A lone tryptophan, the only one in the target, lay among the nonpolar side chains of the site where a 91-residue helical minibinder was modelled. The target was a rubrerythrin family protein from Bacillales. All structures and binding effects described here were predicted by computer, not measured in a laboratory.

Target sequence: MDEKQRQRVIRELNRFLRGRYMGIHQYEYLISHAKEPKVRELLQEFQQHAKLGAQKIAKRIQDLGGQAVDGVGVMGELREWMQTFREPPQNSRDILHDALLGENKYGIHFSHRMVAGDLDEESKRIVDTVLEEDQKRVDQLKKQLQLLPTP

Starting binder sequence: MSEIKLQIVELKAIYEYMADQDEFRKENGRISIAHNKEIIANNPPGSPEAKEGRKKIKEAKEEIKSSKKRLKAKKKKFKELLKELEEKLAQ

A model of the two together, with the target as the first chain:
Amino acid sequence: MDEKQRQRVIRELNRFLRGRYMGIHQYEYLISHAKEPKVRELLQEFQQHAKLGAQKIAKRIQDLGGQAVDGVGVMGELREWMQTFREPPQNSRDILHDALLGENKYGIHFSHRMVAGDLDEESKRIVDTVLEEDQKRVDQLKKQLQLLPTP
Amino acid sequence: MSEIKLQIVELKAIYEYMADQDEFRKENGRISIAHNKEIIANNPPGSPEAKEGRKKIKEAKEEIKSSKKRLKAKKKKFKELLKELEEKLAQ
């Protein structure tokens, strides 16, 4: 891999990593509102899995000789706007649905838009692994929502 | 991607999230109303089931109204923020 390609891969992985941190922060917000222990513990498990995925991306950036972003880049001002727009969840149904929306909007869909270019084969394999883990969490959230009683 | 362009992409994603939030809460309210109307129809009028059903219908109607109001306010704020960012991008 030549130097120009290596630097482009580092930039794209860092854009992807920013999406990971958005998802991790969304889980923190939802956990702080979770009153049912089973729901809180599920979200805590998912947040931990998301943190491990972010660590895989950060490690790849470092192995390429780059510097991994540490969570908050250009998001400071936009984070404040996110908090202005967010409606607090009011029950476990809201929390599970908001987690599902977060995984779809900030995780899988948003991450694809942020990673536009050609990754090398190893970097692509790592990203695909993380996205597969995202999809598994989405599937579990859908199941949990379907098991809830009629509102 | 420029800083401002990135902020526009993220703002749109957040608005889509919040719009989907309110639509979900309205749909839950509609489902609850239909469900509790069936419970009331299948139980004596003075029964605990019928009384609870009427309470849940009232709560669901209030949540639908609140969700509609919240969505309108969020859409207005989204349009304001989007206009501001687009003006910055044009400079």
């Amino acid at each position: 891999m030549d130097e120009k390609q290596r630097q482009r891969v580092i930039r794209e992985l860092n854009r992807f990593l920013r999406g990971r941190y958005m998802g991790i922060h969304q889980y923190e917000y939802l956990i702080s509102h979770a009153k049912e222990p089973k729901v809180r513990e599920l979200l805590q498990e998912f947040q931990q899995h998301a943190k491990l995925g972010a660590q895989k991306i950060a490690k790849r950036i470092q192995d390429l000789g780059g510097q991994a972003v540490d969570g908050v880049g250009v998001m400071g001002e936009l984070r404040e706007w996110m908090q202005t727009f967010r409606e607090p969840p009011q029950n476990s149904r809201d929390i599970l649905h908001d987690a599902l929306l977060g995984e779809n909007k900030y995780g899988i869909h948003f991450s694809h838009r942020m990673v536009a270019g050609d990754l090398d084969e190893e970097s692509k394999r790592i990203v695909d692994t993380v996205l597969e883990e995202d999809q598994k969490r989405v599937d579990q959230l859908k199941k949990q929502l379907q098991l809830l009683p009629t509102p | 991607m420029s800083e401002i362009k990135l902020q526009i992409v993220e703002l749109k994603a957040i608005y889509e999230y919040m719009a989907d939030q309110d639509e979900f809460r309205k749909e839950n309210g509609r489902i609850s109303i239909a469900h509790n109307k069936e419970i009331i129809a299948n139980n004596p009028p003075g029964s605990p089931e019928a009384k609870e059903g009427r309470k849940k219908i009232k709560e669901a109607k209030e949540e639908i109204k609140s969700s509609k109001k919240r969505l309108k306010a969020k859409k207005k704020k989204f349009k304001e923020l989007l206009k501001e960012l687009e003006e910055k991008l044009a400079q």

Each candidate made one substitution in the reference, meaning the best binder up to that point, initially the starting design.

The binder with aspartate in place of Glu10 was predicted to be a hit comparable to the reference. This position on the binder's first helix formed a salt bridge with the target's Arg18, and the shorter acid still reached it. Glutamate was retained.

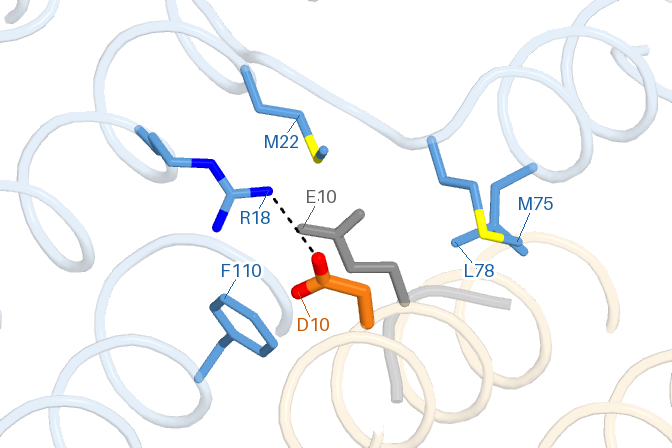
Aspartate (orange) in place of Glu10 (gray), with target residues including Arg18, Leu78 and Phe110 in blue. The close-ups each come from a single predicted structure, whose polar contacts are dashed; the text counts only contacts that most of the models share.

Phenylalanine in place of Leu81, on the second helix, gave a binder modelled to be as tight as the reference. Leucine had rested against the target's Trp81, and the ring also reached its Glu77 and Leu78. The binder's Gln21 and Arg25 each lost some contact, however, and leucine stayed.

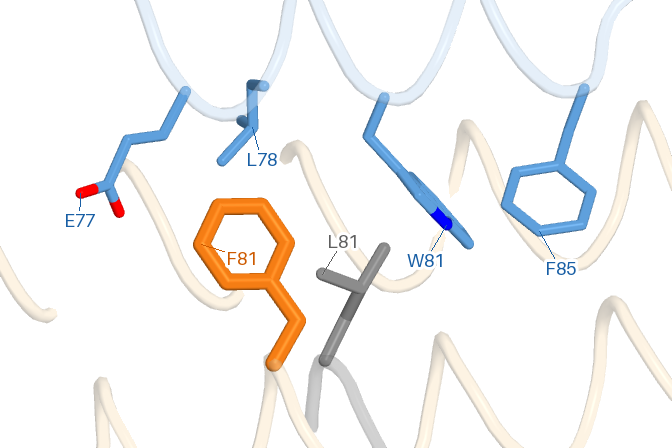
Phenylalanine in place of Leu81, with target Glu77, Leu78, Trp81 and Phe85.

With methionine in place of Gln7, predicted binding was essentially unaffected. The first-helix glutamine had only grazed the target's Leu78, whereas methionine settled against target Met75. This nonpolar contact brought no net gain and was not carried forward.

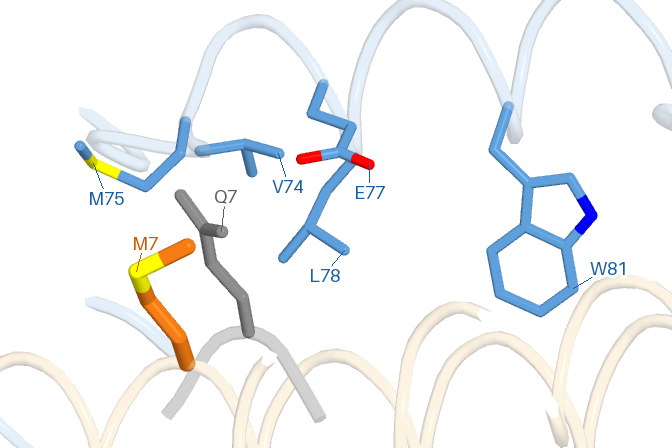
Methionine in place of Gln7, near target Met75, Leu78 and Trp81.

The form with isoleucine in place of Glu3 was expected to grip the target about as tightly as the reference. Neither side chain made lasting contact with the target from the start of the first helix, which probably explained the tolerance. The reference stood.

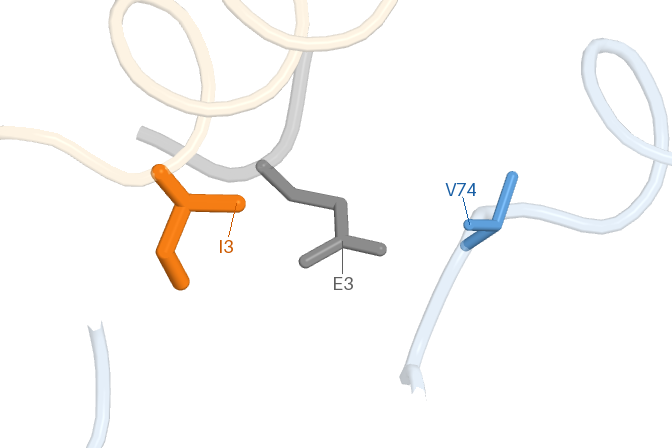
Isoleucine in place of Glu3, with target Val74.

Isoleucine in place of Tyr17 made a computed hit on a par with the reference. From the middle of the first helix, tyrosine had hydrogen-bonded to the target's Gln26 and Asp98 backbone while lying against its Leu101, Gly102 and Tyr106. Isoleucine gave up those bonds but touched target Leu101, Lys105 and Tyr106, suggesting that nonpolar packing could suffice here. Tyrosine was kept.

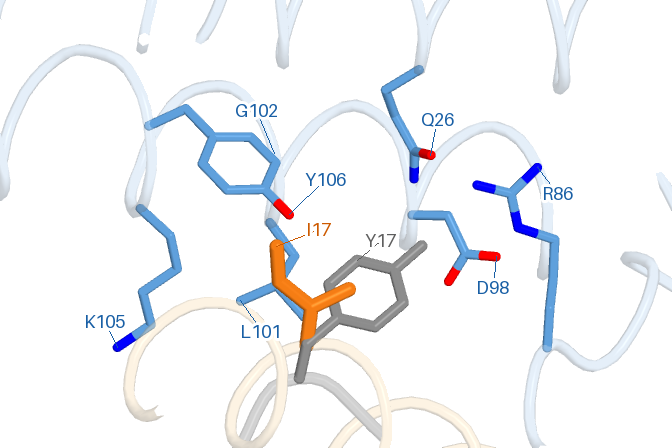
Isoleucine in place of Tyr17, among target Gln26, Asp98, Leu101, Lys105 and Tyr106.

Arginine in place of Lys74 yielded a binder predicted to be about as tight as the reference. The second-helix lysine had barely reached the target's Phe85 and Glu87, while arginine leaned on that phenylalanine and hydrogen-bonded to its backbone. The closer fit gave no clear advantage, so lysine remained.

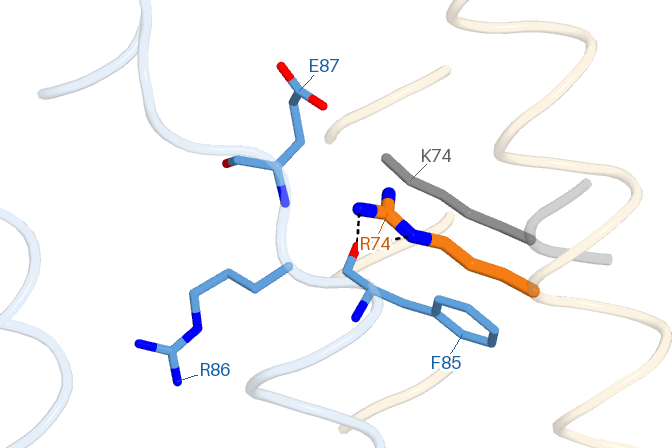
Arginine in place of Lys74, beside target Phe85, Arg86 and Glu87.

With methionine in place of Arg25, modelled binding was worse. This first-helix arginine had formed salt bridges with the target's Asp94 and Asp98, hydrogen-bonded to its Pro88 backbone, and packed against its Glu87 and Asp94. Methionine kept only the packing on Asp94, so a long side chain without charge appeared insufficient for this acidic patch.

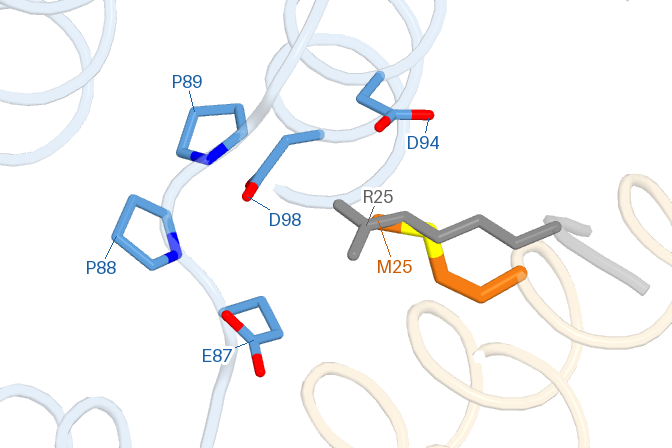
Methionine in place of Arg25, with target Glu87, Pro88, Asp94 and Asp98.

The candidate with asparagine in place of Arg25 was predicted to grip the target less tightly. It could not be placed on the target with confidence, leaving no reliable contacts to compare. A short, neutral amide presumably could not stand in for arginine's reach and charge.

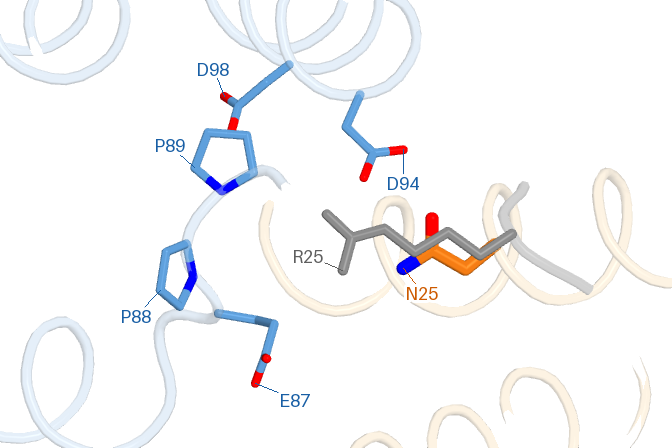
Asparagine in place of Arg25, with target Glu87, Pro88, Asp94 and Asp98.

The binder with tyrosine in place of Arg25 was computed to be a weaker hit than the reference. The ring lay against the target's Asp94 but made neither the salt bridges nor the backbone hydrogen bond. Flexible, polar and aromatic neutral residues had all fallen short, pointing to positive charge as the likely requirement, and arginine stayed.

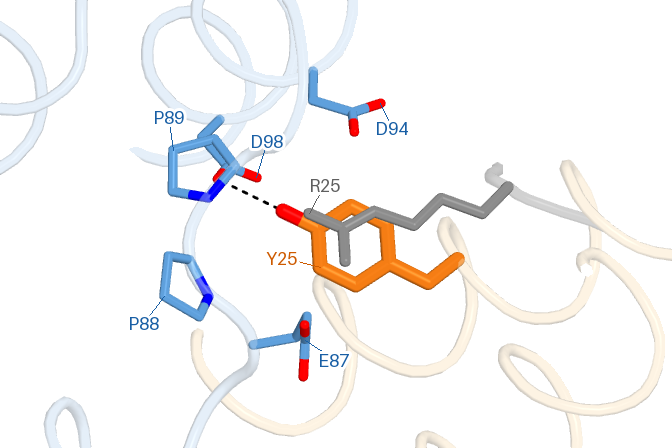
Tyrosine in place of Arg25, with target Glu87, Pro88, Asp94 and Asp98.

Glutamate in place of Asp20 gave a binder predicted to be tighter than the reference. Either acid, on the first helix, touched the target's Leu101 and paired with its Lys105. Farther away, the backbone of the binder's Met1 gained a hydrogen bond to target Arg15. The longer side chain may have met the lysine more comfortably, though the unchanged local contacts did not establish why it helped. This candidate became the reference.

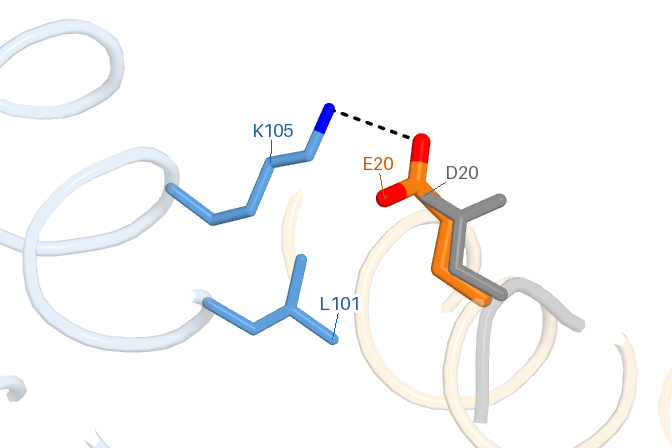
Glutamate in place of Asp20, beside target Leu101 and Lys105.

With valine in place of Asn28, computed binding was better. Asparagine, farther along the first helix, had touched only the target's terminal Pro151. Valine kept that contact and added target Arg93, while the binder's Ser32 also packed against the proline. A small nonpolar group plausibly suited the proline ring and arginine's hydrocarbon stem. The substitution was carried forward.

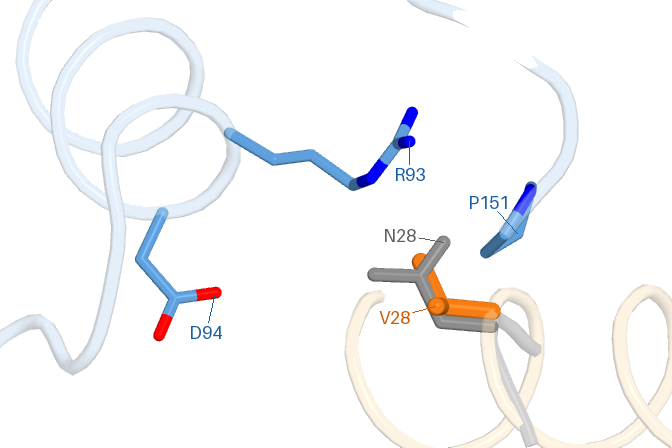
Valine in place of Asn28, near target Arg93, Asp94 and Pro151.

The form with arginine in place of Glu84 was modelled to hold the target about as tightly as the reference. The second-helix glutamate had sat near the like-charged target Glu77, and arginine turned that pairing into a salt bridge. The contacts did not explain why this brought no gain, and the substitution was set aside.

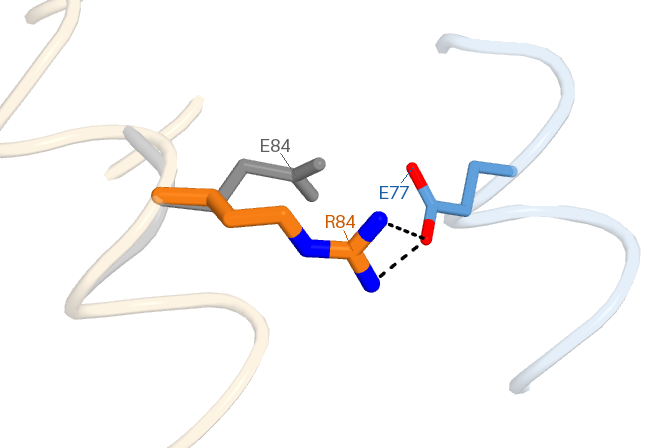
Arginine in place of Glu84, with target Glu77.

Glycine in place of Met18 made a far stronger predicted hit than the reference. Methionine had packed from the first helix against the target's Trp81, Phe85 and Arg86, whereas glycine only brushed Phe85. The binder's Leu11 and Ile14 now met that phenylalanine and its Glu10 reached target Leu78, although its Gln7, Tyr15 and Tyr17 lost some packing. Glycine usually costs a helix stability, so the result suggested that methionine's bulk had obstructed a better fit. This candidate became the reference.

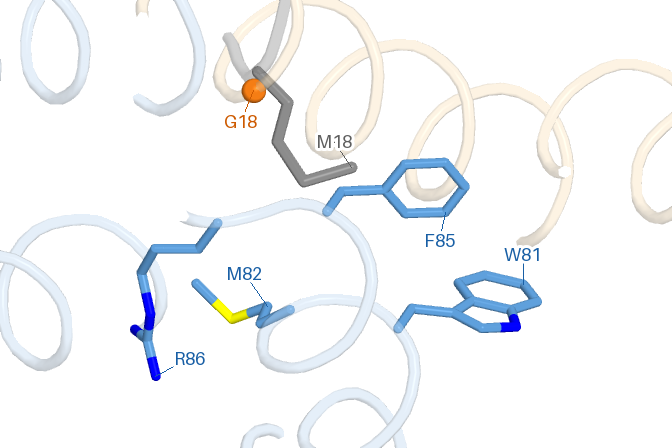
Glycine in place of Met18, with target Trp81, Met82, Phe85 and Arg86.

Methionine in place of Ile31 produced a binder expected to be as tight as the reference. Either nonpolar side chain rested on the target's Pro151 from late in the first helix, and the extra length found no new partner. Isoleucine remained.

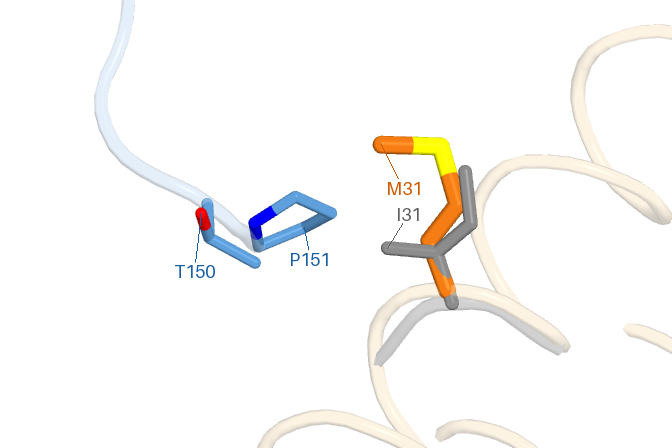
Methionine in place of Ile31, beside target Thr150 and Pro151.

With isoleucine in place of Phe24, predicted binding hardly changed. The first-helix ring had lain against the target's Arg93 and His97, and isoleucine kept only the histidine. A new hydrogen bond from the binder's Asn36 to the backbone of target Pro151 may have offset the loss. Phenylalanine stayed.

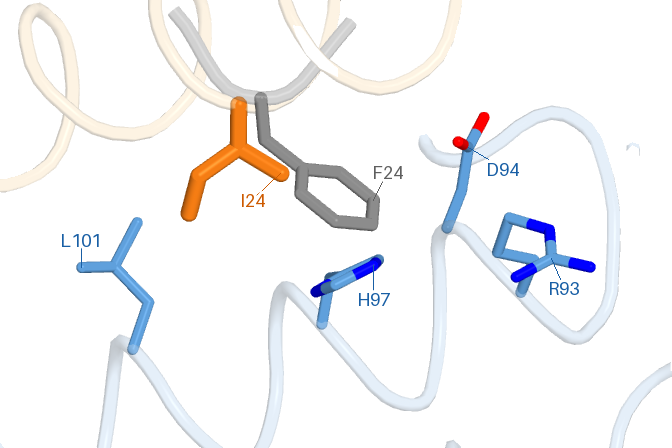
Isoleucine in place of Phe24, near target Arg93, Asp94, His97 and Leu101.

The candidate with tyrosine in place of Gln7 was computed to grip about as tightly as the reference. Glutamine now only skimmed the target's Trp81, while tyrosine packed against it and hydrogen-bonded to target Glu77. As with methionine here, added contact made little difference, and glutamine was retained.

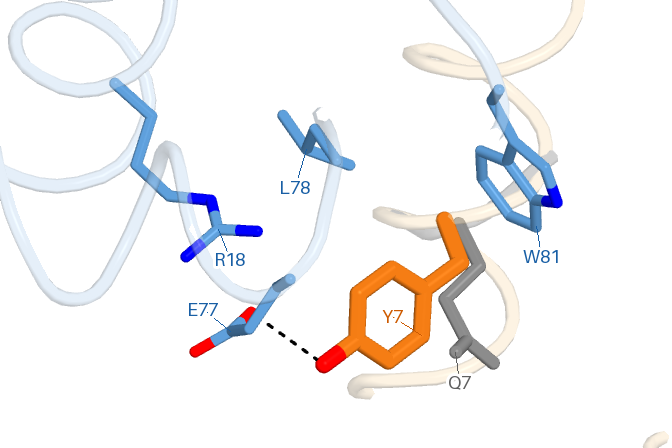
Tyrosine in place of Gln7, with target Arg18, Glu77, Leu78 and Trp81.

The binder with glutamine in place of Phe24 was predicted to be a comparable hit. Like isoleucine, glutamine kept contact with the target's His97 and lost its Arg93, implying that an aromatic ring was not essential. The reference was unchanged.

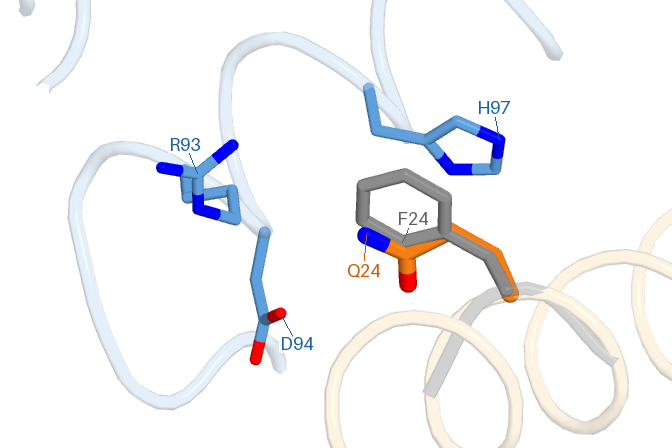
Glutamine in place of Phe24, near target Arg93, Asp94 and His97.

Glutamine in place of Ala13 gave a binder modelled to be about as tight as the reference. The first-helix alanine had touched only the target's Tyr106. Glutamine also packed against target Phe110 and Arg113, and hydrogen-bonded to that arginine and the target's Lys105 backbone. The cost of taking an amide out of water may have cancelled these gains, and alanine stayed.

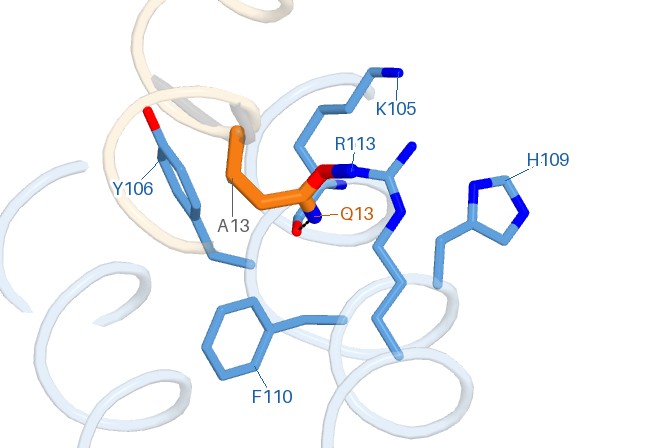
Glutamine in place of Ala13, among target Lys105, Tyr106, Phe110 and Arg113.

The best design overall carried glutamate in place of Asp20, valine in place of Asn28 and glycine in place of Met18. It was predicted to bind far better than the starting design, and its interface was modelled with confidence.

Final binder sequence: MSEIKLQIVELKAIYEYGAEQDEFRKEVGRISIAHNKEIIANNPPGSPEAKEGRKKIKEAKEEIKSSKKRLKAKKKKFKELLKELEEKLAQ

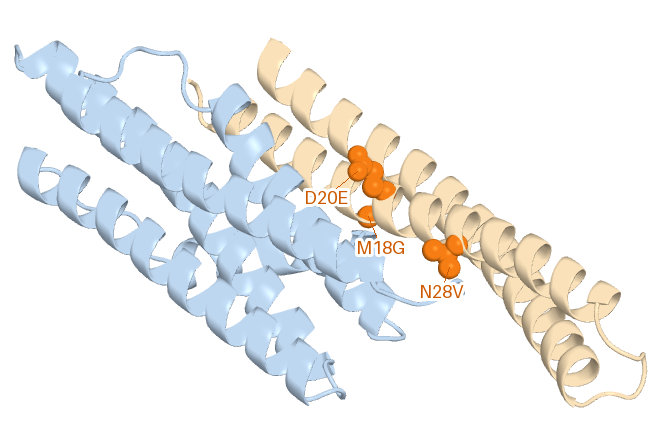
The whole final complex, with the target pale blue, the binder pale orange and the substituted positions as orange spheres.

The predictions favored a long first helix combining nonpolar packing with matched charges. The binder's Leu11 and Ile14 covered the target's Trp81 and Phe85, supported by the second helix, and binder position 17 suited either tyrosine or isoleucine against target Leu101 and Tyr106. Among charges, they favored an acid at binder position 10 facing target Arg18, glutamate at 20 facing target Lys105, and especially arginine at 25 beside target Asp94. Glycine was strongly preferred to methionine at binder position 18, and valine did better than asparagine at 28, against target Arg93 and Pro151.

The choices to avoid, by these predictions, were a neutral residue at binder position 25 and probably bulk at 18. Binder positions 3, 24 and 31 tolerated the substitutions tried, and extra contacts from 7, 13, 74, 81 or 84 did not by themselves improve predicted binding.